The target is archaeal elongation factor 1-beta, possibly a single domain of it: MGEVIVTIKILPEDSAININQLKERVNSKLDKICKVAKMEVQEIAFGLKAVKAQVIIPDAEGEIDKVESSITGIEGVGQVDTEDMSLL

The starting design is an 84-residue minibinder: SESEIENFIEFAKENPKLAQNVLISMASDMAEEEEGKRRRYRRRYFKNPEVKEYFELLRNLPKEELLELIPEVLEIIKEAEEEQ

Folding the sequences together gives this model.
Amino acid sequence: MGEVIVTIKILPEDSAININQLKERVNSKLDKICKVAKMEVQEIAFGLKAVKAQVIIPDAEGEIDKVESSITGIEGVGQVDTEDMSLL
Amino acid sequence: SESEIENFIEFAKENPKLAQNVLISMASDMAEEEEGKRRRYRRRYFKNPEVKEYFELLRNLPKEELLELIPEVLEIIKEAEEEQ
């Protein structure tokens, strides 16, 4: 059974949110359910920032939905953008 | 386009937190376009449907208009939050 790597961009719901705290909240949730290959803060524009995560999950139905649901439930998340998966 | 801008400005005065949400989404979209990296997303989730609506309306504005609009709305949001 193969694995996929998925890149996910997480945008805070407002600029008052501490982006490093948001990153830590995301990392804490994801560590419980998948392998986190990379987690970083991305500068975007106008002093605004996002969290960019790369996770490794089984290539199986429902696995990405589980990851997405975990992230969307985190306080301070305003938007979650999931890129197409890549096989490992 | 001008009426869409005026509608968003009025929205921002009354909903500064949601307007910030829209601006963050817009800034991210602009950064990707500026880098020449048009990303194909499997899925895009917006916590608030109104934010999604404004994002979709505003993202197609000319870049020059967006560059003028974003700082103006940021100032409106800042003033609104100070007054509560």

The site has two neighbouring parts. The binder's second helix lies across a hydrophobic patch formed by target L11, P12, I44 and L48, bordered by K9, E13 and D14. Binder residues 42 to 47 pair, backbone to backbone, with target G78 to T82, in a region made acidic by target E68, D81 and E83.

All structures and binding effects described here are computed, and experiments would be needed to confirm them. Each mutant makes one swap in the reference, the best design so far, which is initially the starting design.

## Mutant 1: N21D

Binder N21, in the second helix, rests against target E13 and shares a backbone hydrogen bond with it. With aspartate here, the mutant is predicted to bind much more weakly. D21 loses E13 and only grazes target Q79, while binder Q20 and I24 lose packing on target D14 and P12, respectively. The new negative charge is probably repelled by target E13 and D14, unsettling the helix.

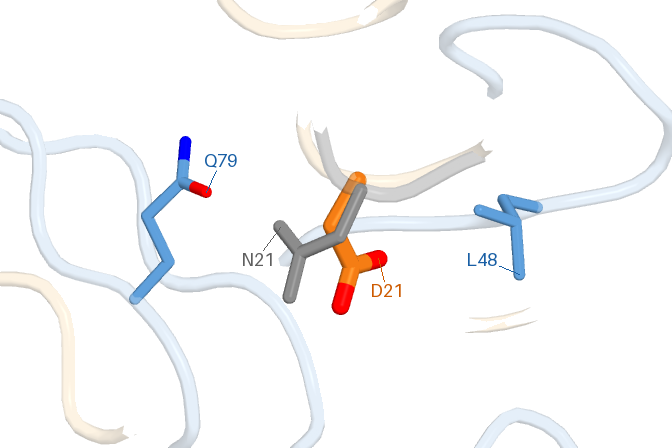
N21D near target L48 and Q79, with the old binder overlaid on the new pose, the old side chain gray, the new one orange and target residues blue. Here and below, any dashes link polar atoms that lie close in one sampled model; the description keeps to bonds found in a majority of the models.

## Mutant 2: L74V

Binder L74, in the fourth helix, makes glancing contact with target F46. Shortening it to valine is predicted to weaken binding greatly. V74 does pack against target F46, but binder Q20 and N21 lose contacts along target E13 to S15. The local contact does not explain the result; valine, a poorer helix former, may disturb the binder's own packing.

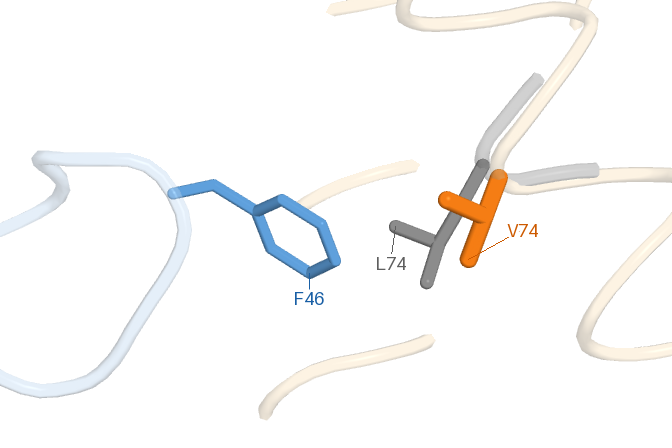
L74V beside target F46, with the old binder overlaid on the new pose.

## Mutant 3: Y41K

Binder Y41, in the loop before the strand, lies against target D81 and E83. The lysine mutant is predicted to bind about as tightly as the reference and is not kept. K41 forms salt bridges with both acids, but binder E32 now sits near the like-charged target D81, and binder Y45 loses packing on target V80. Gains and losses may cancel.

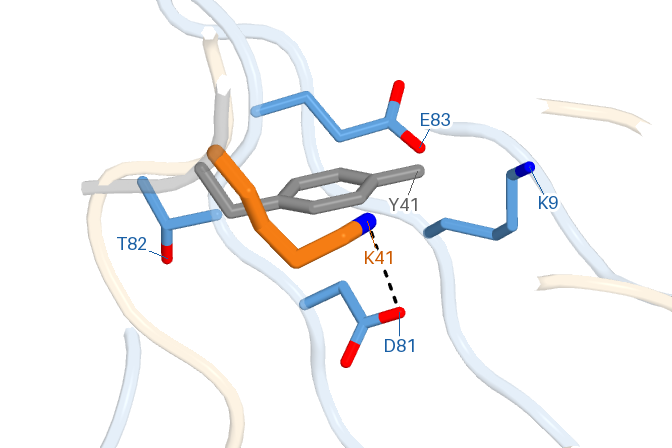
Y41K with target K9, D81, T82 and E83.

## Mutant 4: R42H

Binder R42, at the end of that loop, touches target I64, T82 and M85, forms a salt bridge with E68 and pairs with the T82 backbone. Histidine leaves predicted binding essentially unchanged, so the reference stands. H42 gives up target I64 and E68, retains T82 and M85, and adds a backbone hydrogen bond to D84. This salt bridge appears dispensable.

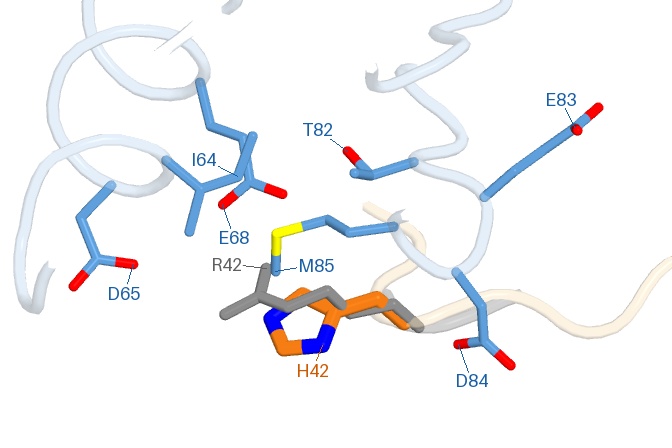
R42H with target I64, E68 and T82 to M85.

## Mutant 5: R42Q

Glutamine now replaces the same arginine, which reaches target I64, E68, T82 and M85. Predicted binding is about the same, and the swap is set aside. Q42 makes only faint contact with target T82, and binder R44 loses its salt bridge to target D81. Evidently a residue can be rich in contacts yet contribute little net modelled affinity.

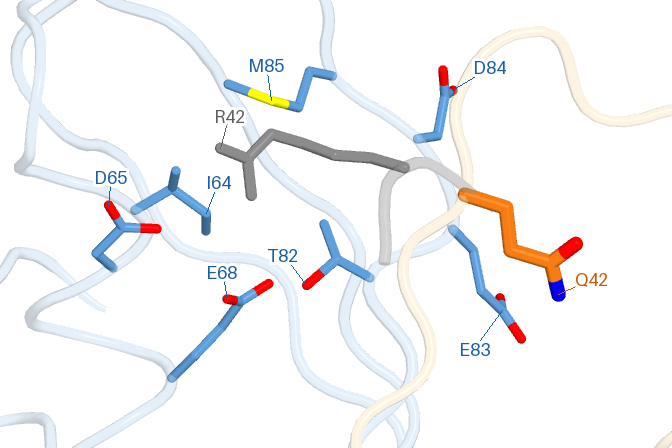
R42Q with target I64, E68 and T82 to M85.

## Mutant 6: K47W

Binder K47, just past the strand, forms a salt bridge with target E13 and lies against G78, pairing with its backbone. The tryptophan mutant is predicted to bind more weakly. W47 has a hydrogen bond to the target G78 backbone, but the original pairing, packing and salt bridge disappear, as does the bond from binder S25 to target Q79. The bulky ring probably fits poorly where strand and helix meet the target.

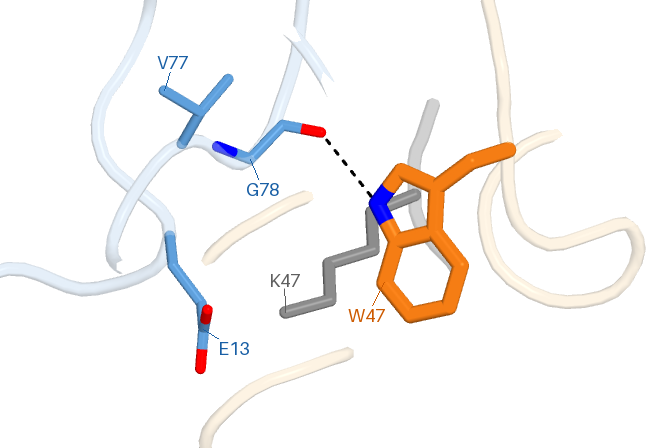
K47W with target E13, V77 and G78.

## Mutant 7: F46N

The binder's own F46, in the strand, leans on target Q79. With asparagine, the design is predicted to bind more weakly. N46 hydrogen bonds to the target G78 backbone, but binder K47 loses its hold there, and binder Y45 stops packing against target V80. The aromatic ring may help seat its neighbours in a way that a small polar group cannot.

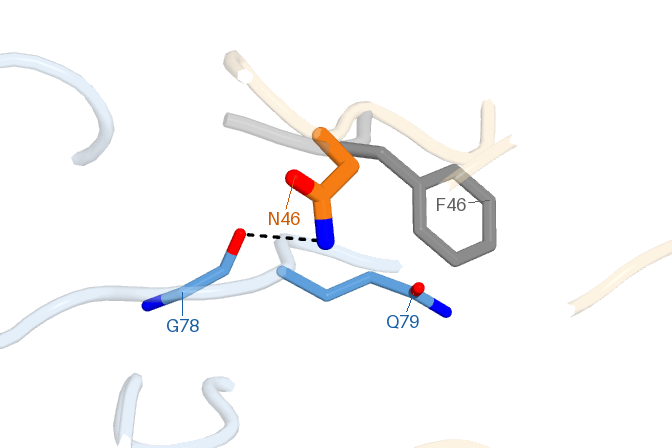
F46N with target G78 and Q79.

## Mutant 8: K47H

This swap puts histidine in place of the binder lysine that contacts target E13 and G78. Predicted affinity hardly moves, and lysine stays. H47 loses the E13 salt bridge but preserves backbone pairing and packing with G78. Comparison with tryptophan suggests that the fit against G78 matters more than the charge.

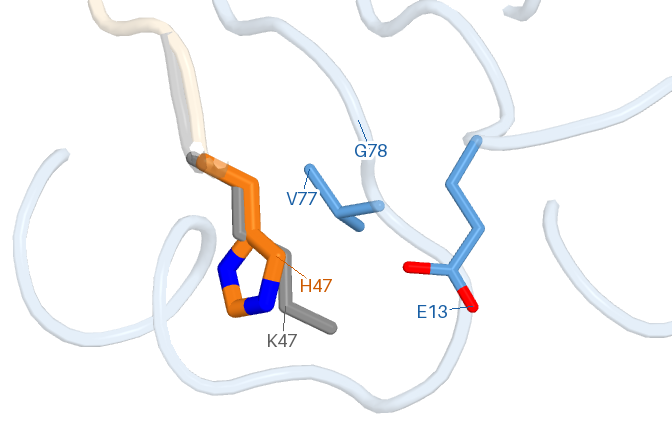
K47H with target E13, V77 and G78.

## Mutant 9: R40N

Binder R40, a loop residue, only brushes target E83 and D84. The asparagine mutant is predicted to bind much like the reference and is not adopted. N40 hydrogen bonds to the target M85 backbone and binder R39 gains a salt bridge to target D84, while binder Y41 and R42 lose some packing. The loop seems able to trade contacts at little cost.

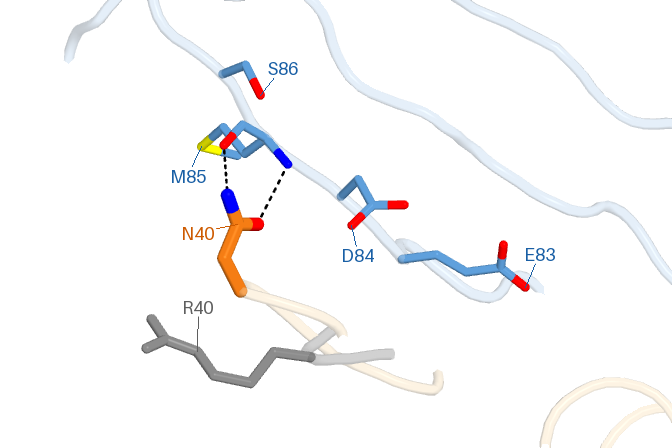
R40N near target E83 to S86, with the old binder overlaid on the new pose.

## Mutant 10: R44H

Binder R44, in the strand, lies against target D81 and forms a salt bridge with it. Histidine here is predicted to make binding much weaker. H44 still touches D81 and hydrogen bonds to it, but the salt bridge goes, and binder N21 and K47 lose bonds to target E13. A mostly neutral ring probably suits this acidic surface less well. However, R42Q loses the same bridge without penalty, so that loss alone is an incomplete explanation.

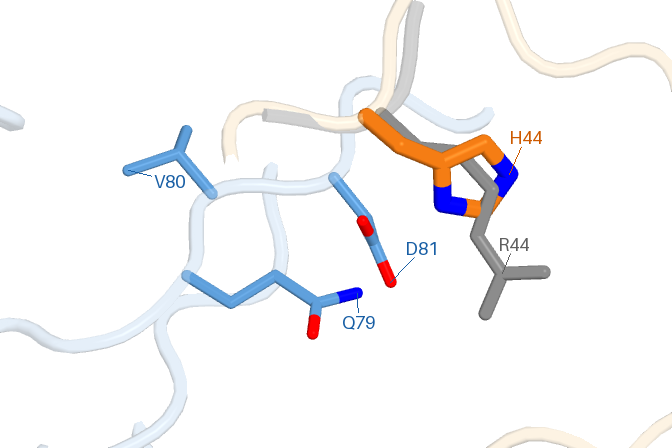
R44H with target Q79, V80 and D81.

## Mutant 11: E32R

Binder E32, late in the second helix, forms a salt bridge with target K9. With its charge reversed, the mutant is predicted to bind more weakly. R32 pairs with target E83 instead, while binder N21 loses its backbone pairing with target E13 and binder I24 loses target D14. The new bridge apparently cannot make up for losing K9 and the changes along the helix.

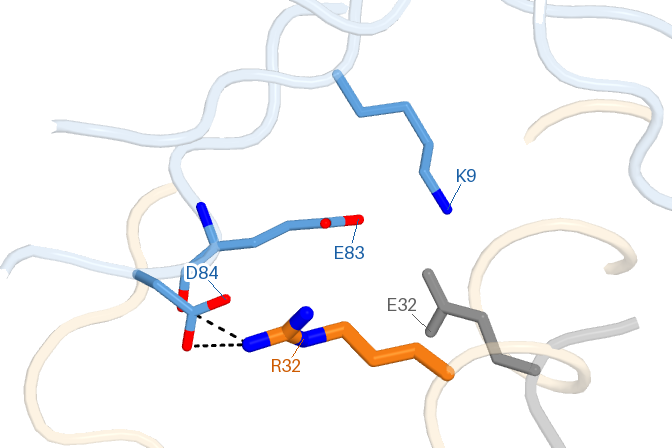
E32R with target K9, E83 and D84.

## Mutant 12: N21M

Methionine replaces the binder asparagine that rests on target E13. This mutant is predicted to bind about equally well, so asparagine remains. M21 lacks the backbone bond to E13 but spreads over target L11, E13, G78 and Q79. Since both swaps here lose that bond, aspartate's penalty more likely reflects its charge and poor packing.

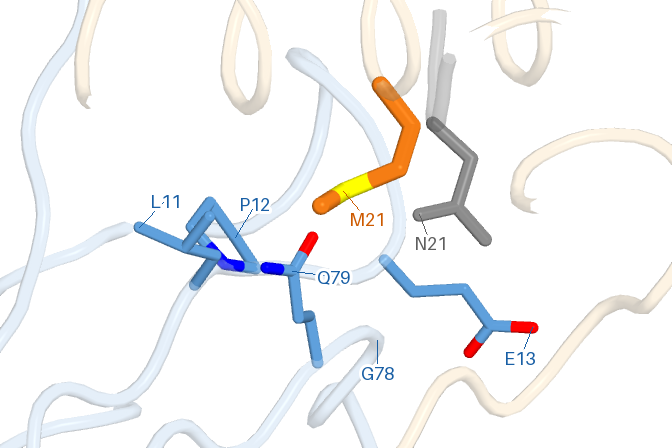
N21M with target L11, P12, E13, G78 and Q79.

## Mutant 13: I24L

Binder I24, in the second helix, nestles among target L11, P12, D14 and L48. Its isomer leucine gives a design predicted to bind more weakly. L24 exchanges target D14 for I44, binder S28 comes off target L11, and binder N21 loses its backbone bond to target E13. Hydrophobicity is similar, so the patch probably distinguishes the side chains by shape.

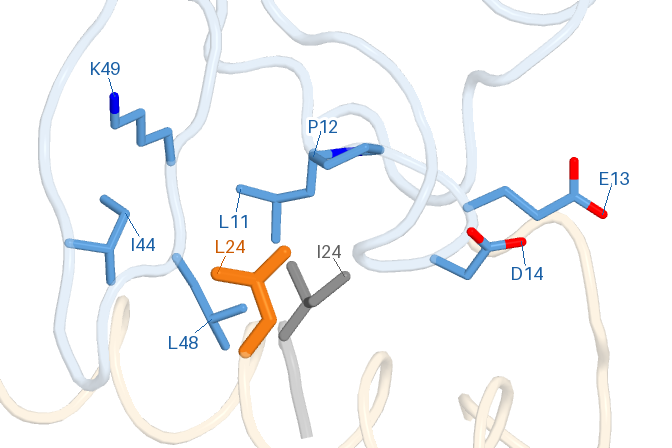
I24L with target L11 to D14, I44 and L48.

## Mutant 14: A31H

Binder A31, further along that helix, touches target I44. The histidine mutant is predicted to bind more tightly and becomes the reference. H31 keeps the packing and adds a hydrogen bond to the I44 backbone. The likely advantage is a larger side chain that reaches a polar group at the edge of the hydrophobic patch.

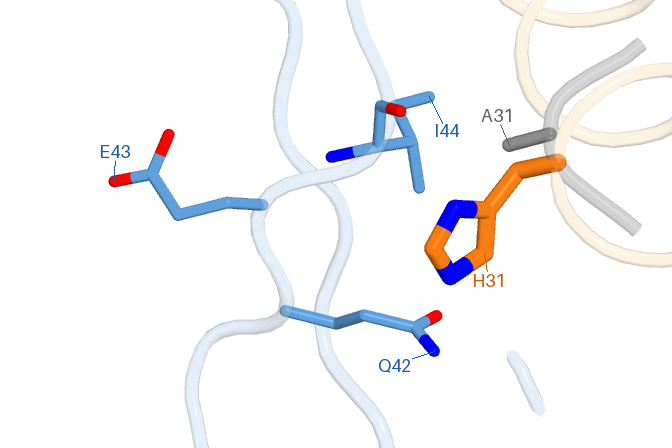
A31H with target Q42, E43 and I44.

## Mutant 15: K63A

Binder K63, in the fourth helix, has no persistent contact with the target. Swapping it for alanine in the A31H reference is predicted to weaken binding greatly. The mutant cannot be placed reliably on the target, so contacts offer no explanation. The lysine may support the binder's fold or overall charge balance.

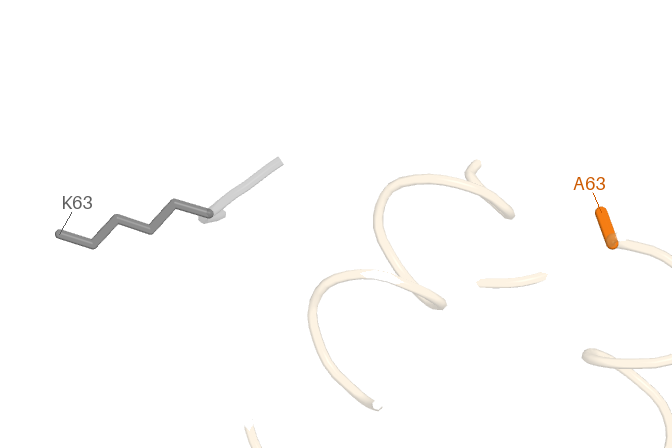
K63A overlaid on the earlier design's pose, with no target residue near enough to draw.

## Mutant 16: Y45R

Binder Y45, in the strand, touches target T72 and V80 and pairs with the V80 backbone. The arginine mutant is predicted to bind more tightly than the A31H reference, and the swap is kept. R45 leaves T72 but retains V80, and it lies along target E68 and S69, forming a salt bridge and a hydrogen bond, respectively. Binder R39 also gains a salt bridge to target D84 as the loop's contacts rearrange. Arginine probably works because its long stem preserves packing while its charged tip reaches the acidic target helix.

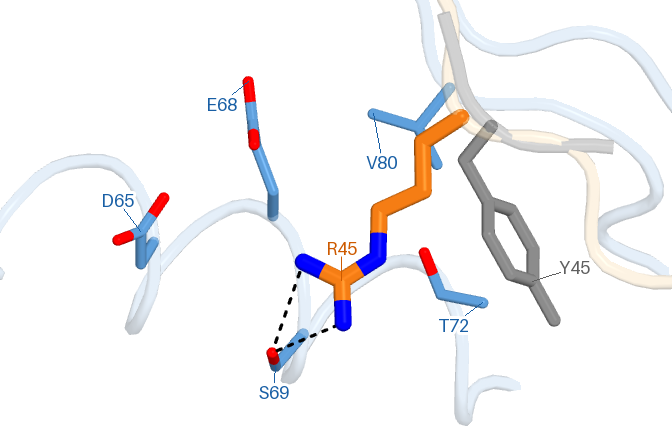
Y45R with target D65, E68, S69, T72 and V80.

## What the target favors

The best design overall is A31H+Y45R, predicted to bind more tightly than the start, with a confidently modelled interface: SESEIENFIEFAKENPKLAQNVLISMASDMHEEEEGKRRRYRRRRFKNPEVKEYFELLRNLPKEELLELIPEVLEIIKEAEEEQ

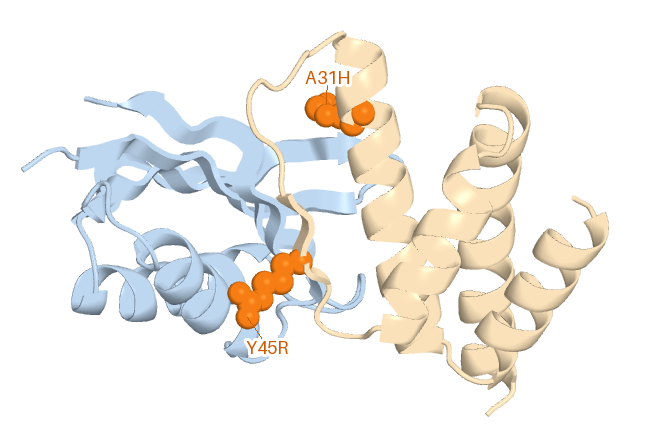
The final complex, with the target pale blue, the binder pale orange and the side chains of A31H+Y45R as orange spheres.

On the binder's helix, the predictions favor isoleucine at 24 against the hydrophobic patch, uncharged asparagine or methionine at 21, and glutamate at 32 opposite target K9. Histidine is preferred to alanine at 31, although its hydrogen bond to target I44 is absent from the final model. Binder Q20 and S25 supply hydrogen bonds but are untested.

Along the binder's strand, they favor backbone pairing with target G78 to T82, arginines at 44 and 45 facing the acidic surface, phenylalanine at 46 against target Q79, and lysine or histidine at 47 against target G78. Binder positions 40 to 42 tolerate the swaps tried.

The predictions argue against an acid at binder position 21, leucine at 24, charge reversal at 32, histidine at 44, a small polar residue at 46 and a very bulky one at 47. They also favor keeping binder K63 and L74, where swaps are costly even though the original residues have little or no contact with the target.